The surface our binder covers is made of helices and a neighbouring strand, with greasy side chains lying among charged ones. It belongs to a PqqD family protein from an Anaerolineales bacterium, possibly just one domain of it. The binder is a nanobody, numbered sequentially along its chain. Everything said here about structure or binding comes from computer prediction, not laboratory measurement.

Target: MIEQGTPKIAPEIIWRFMDDSAVVISPAGGNVRVLNGMGTIIWKMLAQEENTQSIHQYLVTHYEVSPEQAQQDLRTFLNDLTERGLLVW

Starting nanobody: QVQLVESGGGLVQAGGSLRLSCAASRRLLFLENTAWFRQAPGKEREFVAKINWNDGSTTYGDSVKGRFTISRDKGKNTVYLQMDSLKPEDTAVYYCAAGPFTITDVITEDYAYWGQGTQVTVSS

Modelled complex:
């Protein structure tokens, strides 16, 4: 099951869209990360505070992926971002 | 659960060649880059090469540039590392890794999936 809720970009994170990619900076660590393709699309939805169910529905609707595969991949992606301090729940 | 599986390691004489493979059990929706790292005993993990799945662009570590070639086969969800002109200093466990970030500084922390590694031993 996709975790319920609305993850938010952590308030200390600086980010901008550049050349159709999200550029994400963690000021405390100084890490610069560039999301591409799907990661940038999901980041845009996170920046608009879309909930996980809406993001999951977008993936299933726009890509040739089963609902279960989309759920697993989205969970892994969002958990990775959360563990890096980029998202808060 | 998705796994990355390395293969193709072994023992080879200096000057020889090996080709490593990194296969994914399925396509991962959010992955953009696949990379090879290596770790010799007592040393920190070192970046070897990476490839972007979408545009095929590649980056190489200075110690392997000109000798190693990374490539991909999208149909097989597989990334290859061709290692030519091998040296004893190339002896290490080679790991493939994959993650969602396009990375300007190649760091291990930005890779979410890792294989278990394959041993490459280059004898003099």

The nanobody's CDR1 loop lies against the target's helices around M38 and D73, while CDR3 reaches the strand at R33 to L35 and the helix bearing R84. Each mutant is made from, and compared with, the current lead, initially the starting nanobody.

Do F101→E and T102→N together loosen the binder's hold?

Prediction: Yes, the hold weakens, and the lead stands. In CDR3, F101 rests against the target's R33, L35, L81 and R84, while T102 pairs backbone to backbone with its V34. The mutant cannot be placed reliably on the target, and we cannot yet separate the two substitutions.

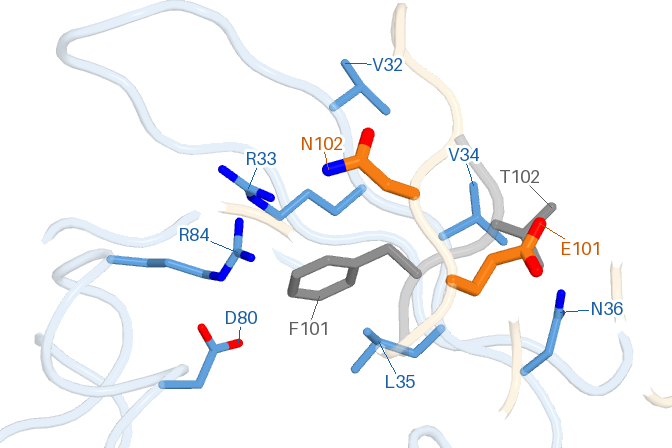
F101→E and T102→N near target R33, V34, L35 and R84, with old side chains gray, new ones orange and target residues blue. The close-ups each come from a single predicted structure, whose polar contacts are dashed; the discussion ignores those that don't recur across predictions.

Does F101→E alone favour or disfavour binding?

Prediction: It disfavours binding and is dropped. Again no dependable binding position emerges. Two target arginines might seem to invite a glutamate, but the site probably needs a nonpolar ring to cover their long stems and the adjacent leucines.

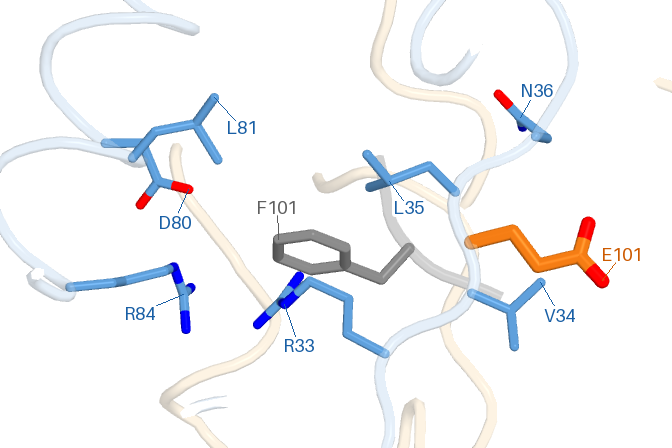
F101→E beside target R33, L35, L81 and R84.

Can you tell whether E32→T, N52→R and A112→L improve or worsen binding?

Prediction: They improve it, and all three enter the current lead. In CDR3, L112 settles against the target's D80, which alanine only grazed, although binder Y113 leaves target T76. In CDR1, T32 stays against target N36 without glutamate's hydrogen bond, while CDR2 position 52 still just brushes N36. Leucine's extra reach may help, but no substitution is isolated.

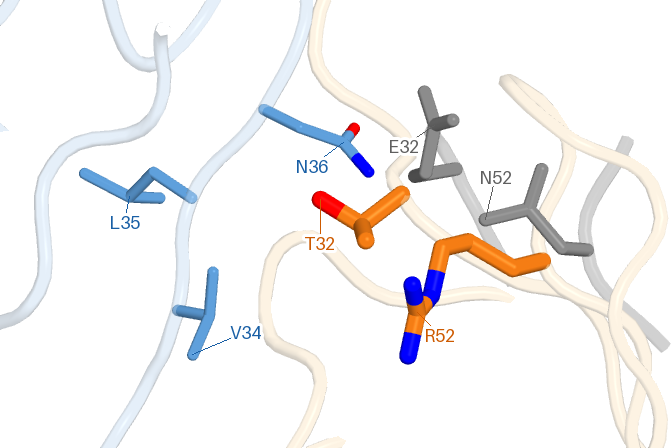
E32→T and N52→R near target V34, L35 and N36.

Does L29→Y reduce the hold on the target?

Prediction: Yes, it does, so leucine stays. This CDR1 residue nestles among the target's M38, V65, A70 and D73, and its backbone hydrogen-bonds to D73. With tyrosine, the binder's placement becomes uncertain, perhaps because the long, rigid ring fits that hollow poorly.

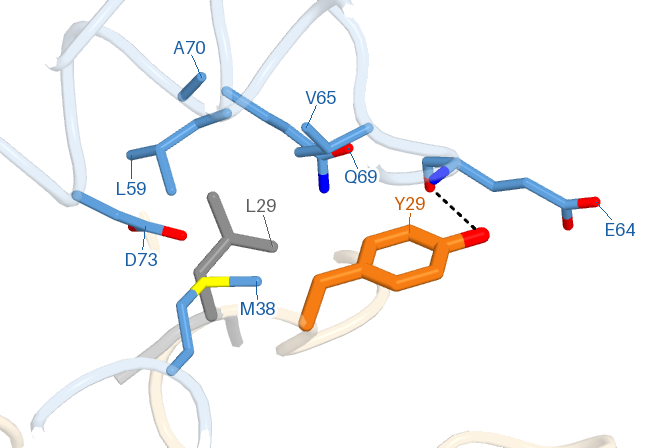
L29→Y among target M38, V65, A70 and D73.

Would you say R27→S, F30→L and R52→K favour or disfavour binding?

Prediction: They strongly disfavour it and are discarded. No trustworthy complex is modelled. The binder's two arginines made only glancing contacts, whereas its F30, in CDR1, filled a pocket of target M38, I42, L59, D73, L74 and F77. Shrinking that ring is the natural suspect, though unproven.

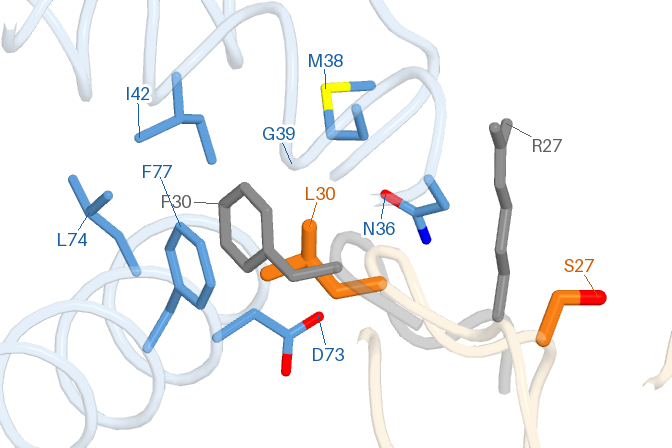
F30→L and R27→S, with target M38, I42, L74 and F77.

Does R27→K improve or worsen binding?

Prediction: Neither; it looks neutral, and the lead keeps arginine. Arginine skims the target's M38, Y63 and D73, and lysine skims only D73. The charge is preserved, and there seems little contact to lose.

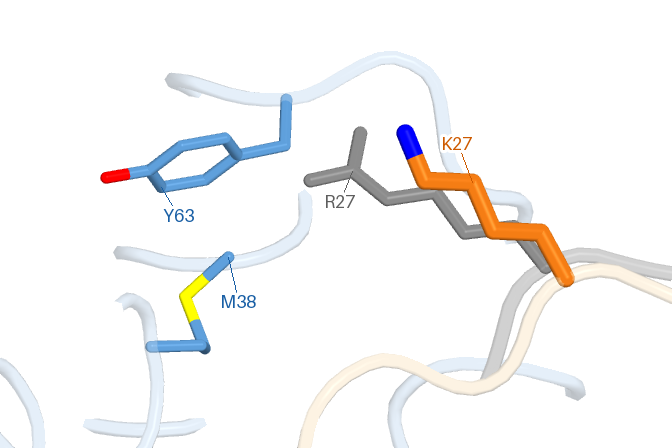
R27→K near target M38 and Y63.

Is the hold weakened by F30→L, T32→K and R52→P?

Prediction: Yes, and none is kept. L30 remains in the target's pocket but no longer reaches I42 or L59. K32 and P52 lose touch with target N36, and new contacts from binder R27 and W53 apparently fail to compensate. An underfilled pocket is plausible, but the other substitutions may share the blame.

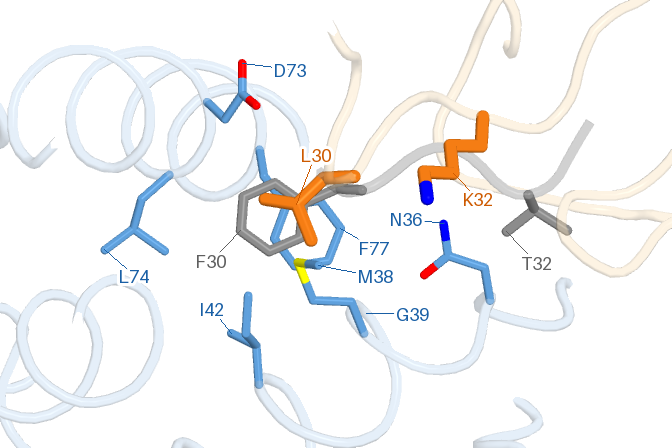
F30→L and T32→K, with target N36, M38, I42 and F77.

Do T32→E, F101→Q and T104→D work for or against binding?

Prediction: Against it, so the lead is unchanged. Q101 gives up the ring's contacts and merely grazes target V34. Binder T102 loses its backbone bond to V34, and P100 and I103 lose contacts too. E32 only brushes target N36, and position 104 stays clear of the target. Given F101→E, losing the ring is the likeliest cause.

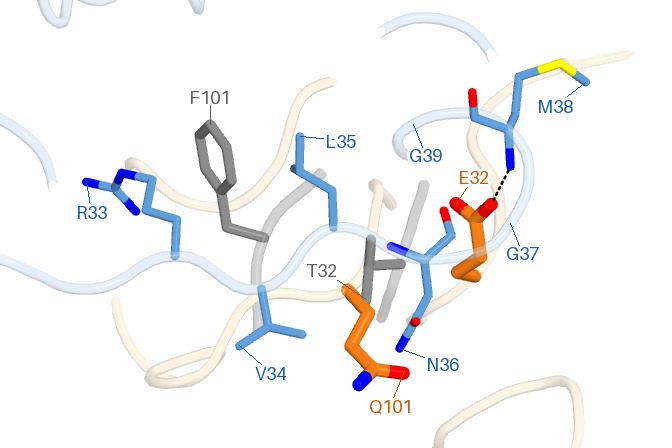
F101→Q and T32→E along target R33, V34, L35 and N36.

Is binding better or worse with L29→I, T32→A and I103→F?

Prediction: About the same, and they are not adopted. I29 keeps the backbone bond to target D73 and a similar nonpolar seat, trading A70 for Y63. A32 and F103 sit more loosely against target N36 and R33, respectively. Position 29 seems to accept another branched aliphatic residue, though opposing effects could cancel.

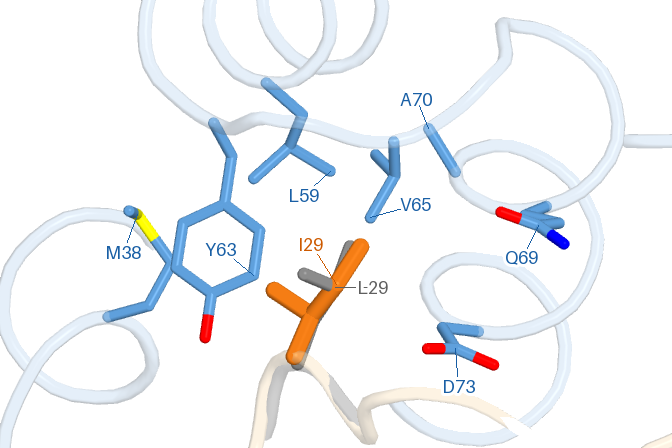
L29→I among target M38, Y63, V65 and D73.

Does T102→D cost the binder any of its hold?

Prediction: No, the hold becomes firmer, and D102 joins the lead. Both residues make the same backbone hydrogen bond to target V34, so the contacts do not explain the gain. A negative charge near the target's R33 might contribute, but no salt bridge appears.

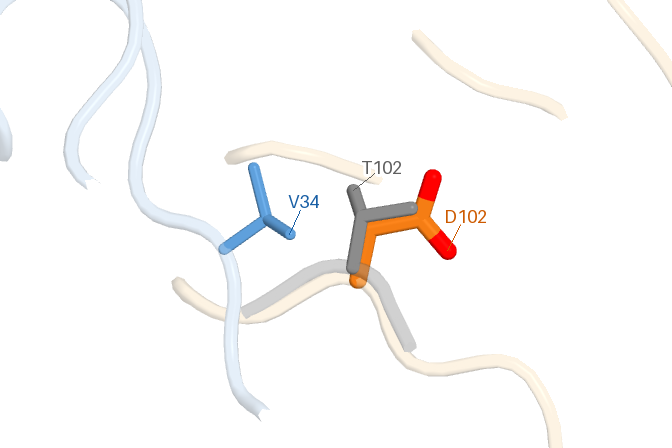
T102→D beside target V34.

Does T104→S favour or disfavour binding?

Prediction: It does neither, and the lead keeps threonine. Neither residue makes lasting contact from this CDR3 position, so removing a methyl group probably matters little.

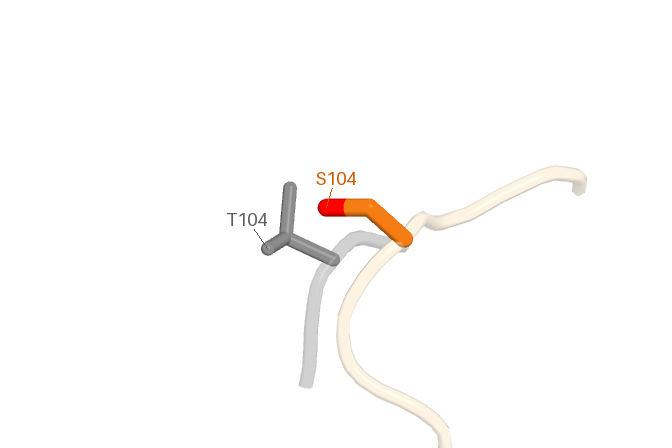
T104→S, with no target residue close enough to draw.

Can you tell whether Y113→F improves or worsens binding?

Prediction: It improves binding and is carried forward. In the current lead, this CDR3 tyrosine again leans on target T76; phenylalanine, lacking the hydroxyl, touches it only lightly. Meanwhile, the backbones of binder L29 and F30 gain hydrogen bonds to target N36, while L29 loses its hold on D73 and binder R26 its bond to Q72. The benefit may therefore be indirect, through a reseated CDR1.

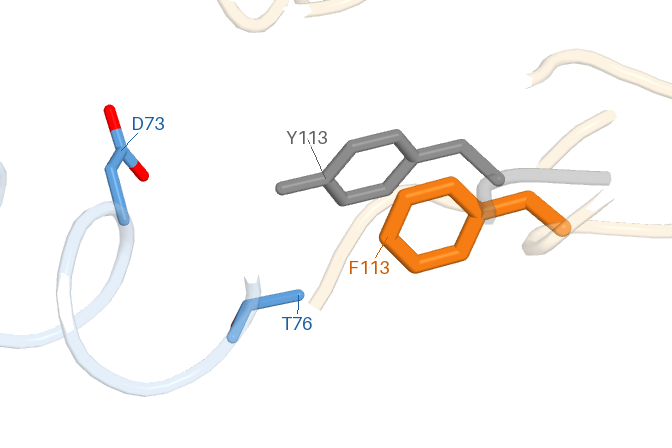
Y113→F near target D73 and T76.

Do P100→L and T104→S loosen the hold?

Prediction: No, they tighten it, and both enter the lead. In CDR3, L100 lies against target F77, as proline did, and S104 stays out of contact. Binder R27 and L29 gain contacts with target Q69, while a few others lapse, including binder E109's backbone bond to R84. Since T104→S alone looked neutral, leucine probably deserves the credit, perhaps by fitting the aromatic ring better or freeing the loop's backbone.

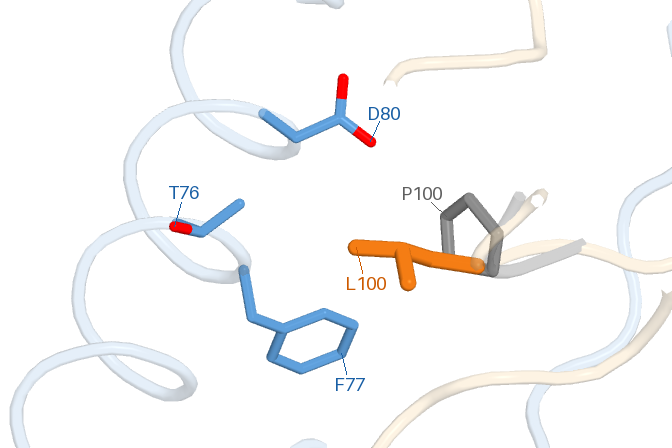
P100→L beside target T76, F77 and D80.

Would you expect F30→Y to favour or disfavour binding?

Prediction: It strongly disfavours binding, so phenylalanine stays. Y30 keeps the backbone bond to target N36 and still meets D73 and F77, but loses M38, G39, I42 and L74. One added hydroxyl makes the difference, presumably because a snug, greasy pocket offers it neither room nor a hydrogen-bonding partner.

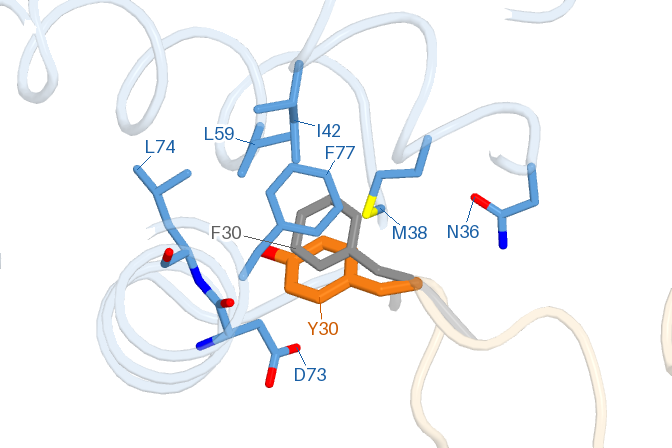
F30→Y among target M38, I42, L74 and F77.

Does D110→L improve or worsen binding?

Prediction: It worsens binding and is dropped. This CDR3 aspartate forms salt bridges with the target's R33 and R84. Leucine preserves the backbone bond to R84 but cannot pair with either charge, which most likely explains the loss.

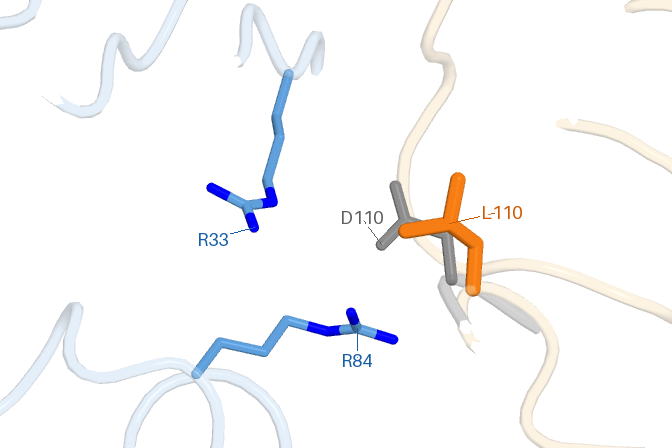
D110→L facing target R33 and R84.

Is the hold reduced by L29→Y, L100→Y and I103→Q?

Prediction: Yes, greatly, and the lead stands. Y29 lies against target M38 and Y63, abandoning V65, Q69 and D73, including the backbone bond to D73 that the current lead has regained. Y100 keeps target F77 and adds D80, while Q103 slips off R33. L29→Y was already unfavourable alone, but the others may deepen the loss.

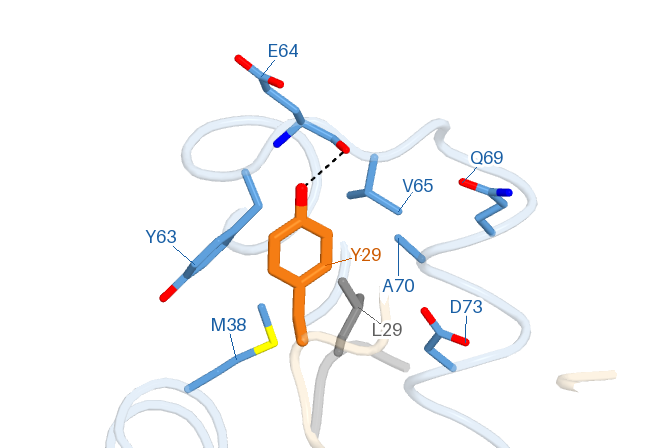
L29→Y among target M38, Y63, V65, Q69 and D73.

Do T32→N, L112→M and F113→L work for or against binding?

Prediction: Strongly against it, so none is kept. N32 only skims target L35 and N36, where threonine sat closely, and binder L29 loses its backbone bond to N36. L113 leaves target T76, which M112 now reaches alongside D80. Looser seating of both loops could be responsible, but no single substitution can be blamed.

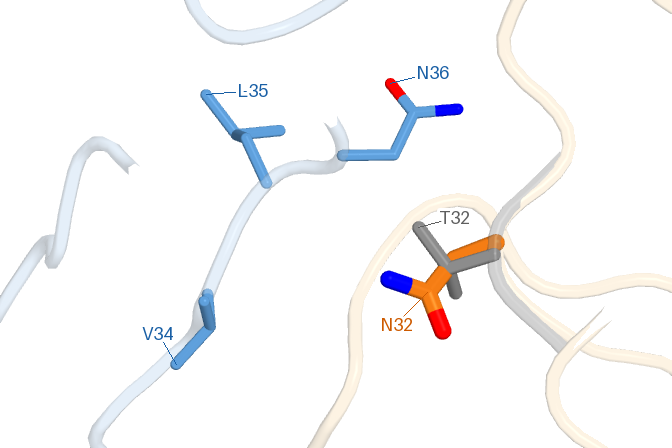
T32→N beside target V34, L35 and N36.

Is binding better or worse with R27→N?

Prediction: Neither, and arginine remains. Arginine hydrogen-bonds to target Q69 through a backbone contact, and asparagine also finds a hydrogen bond to Q69. As lysine was tolerated too, this position seems undemanding.

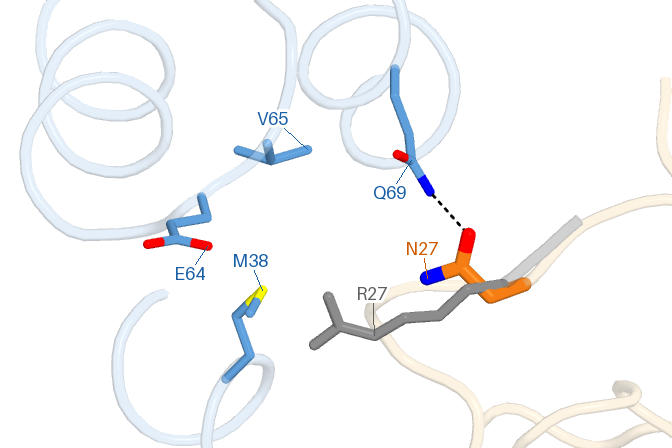
R27→N near target V65 and Q69.

The best design overall carries E32→T, N52→R, P100→L, T102→D, T104→S, A112→L and Y113→F. It is predicted to bind far better than the starting nanobody, with a confidently modelled interface.

Final nanobody: QVQLVESGGGLVQAGGSLRLSCAASRRLLFLTNTAWFRQAPGKEREFVAKIRWNDGSTTYGDSVKGRFTISRDKGKNTVYLQMDSLKPEDTAVYYCAAGLFDISDVITEDYLFWGQGTQVTVSS

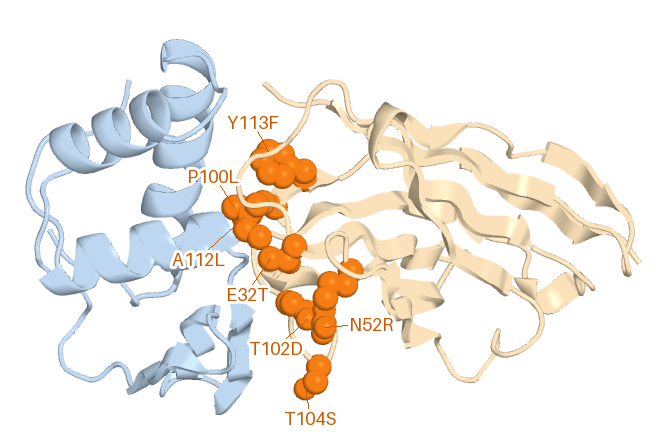
The whole final complex, with the target pale blue, the binder pale orange and side chains that differ from the start as orange spheres.

So what does this target want? The predictions favour phenylalanine at binder position 30, in the pocket of target M38, I42, L74 and F77, and another at 101, across target R33, L35, L81 and R84. They favour a branched aliphatic residue at 29 and aspartate at 110, paired with the two target arginines. Backbone hydrogen bonds to target V34, N36 and D73 complete the modelled core.

Around that core, they favour aspartate at binder position 102, phenylalanine at 113 and probably leucine at 100. T32, R52 and L112 are supported only as a group, while positions 27 and 104 look tolerant of the polar residues tried. The predictions argue against tyrosine at 29 or 30, glutamate at 101 and leucine at 110 and, less directly, against leucine at 30 or glutamine at 101.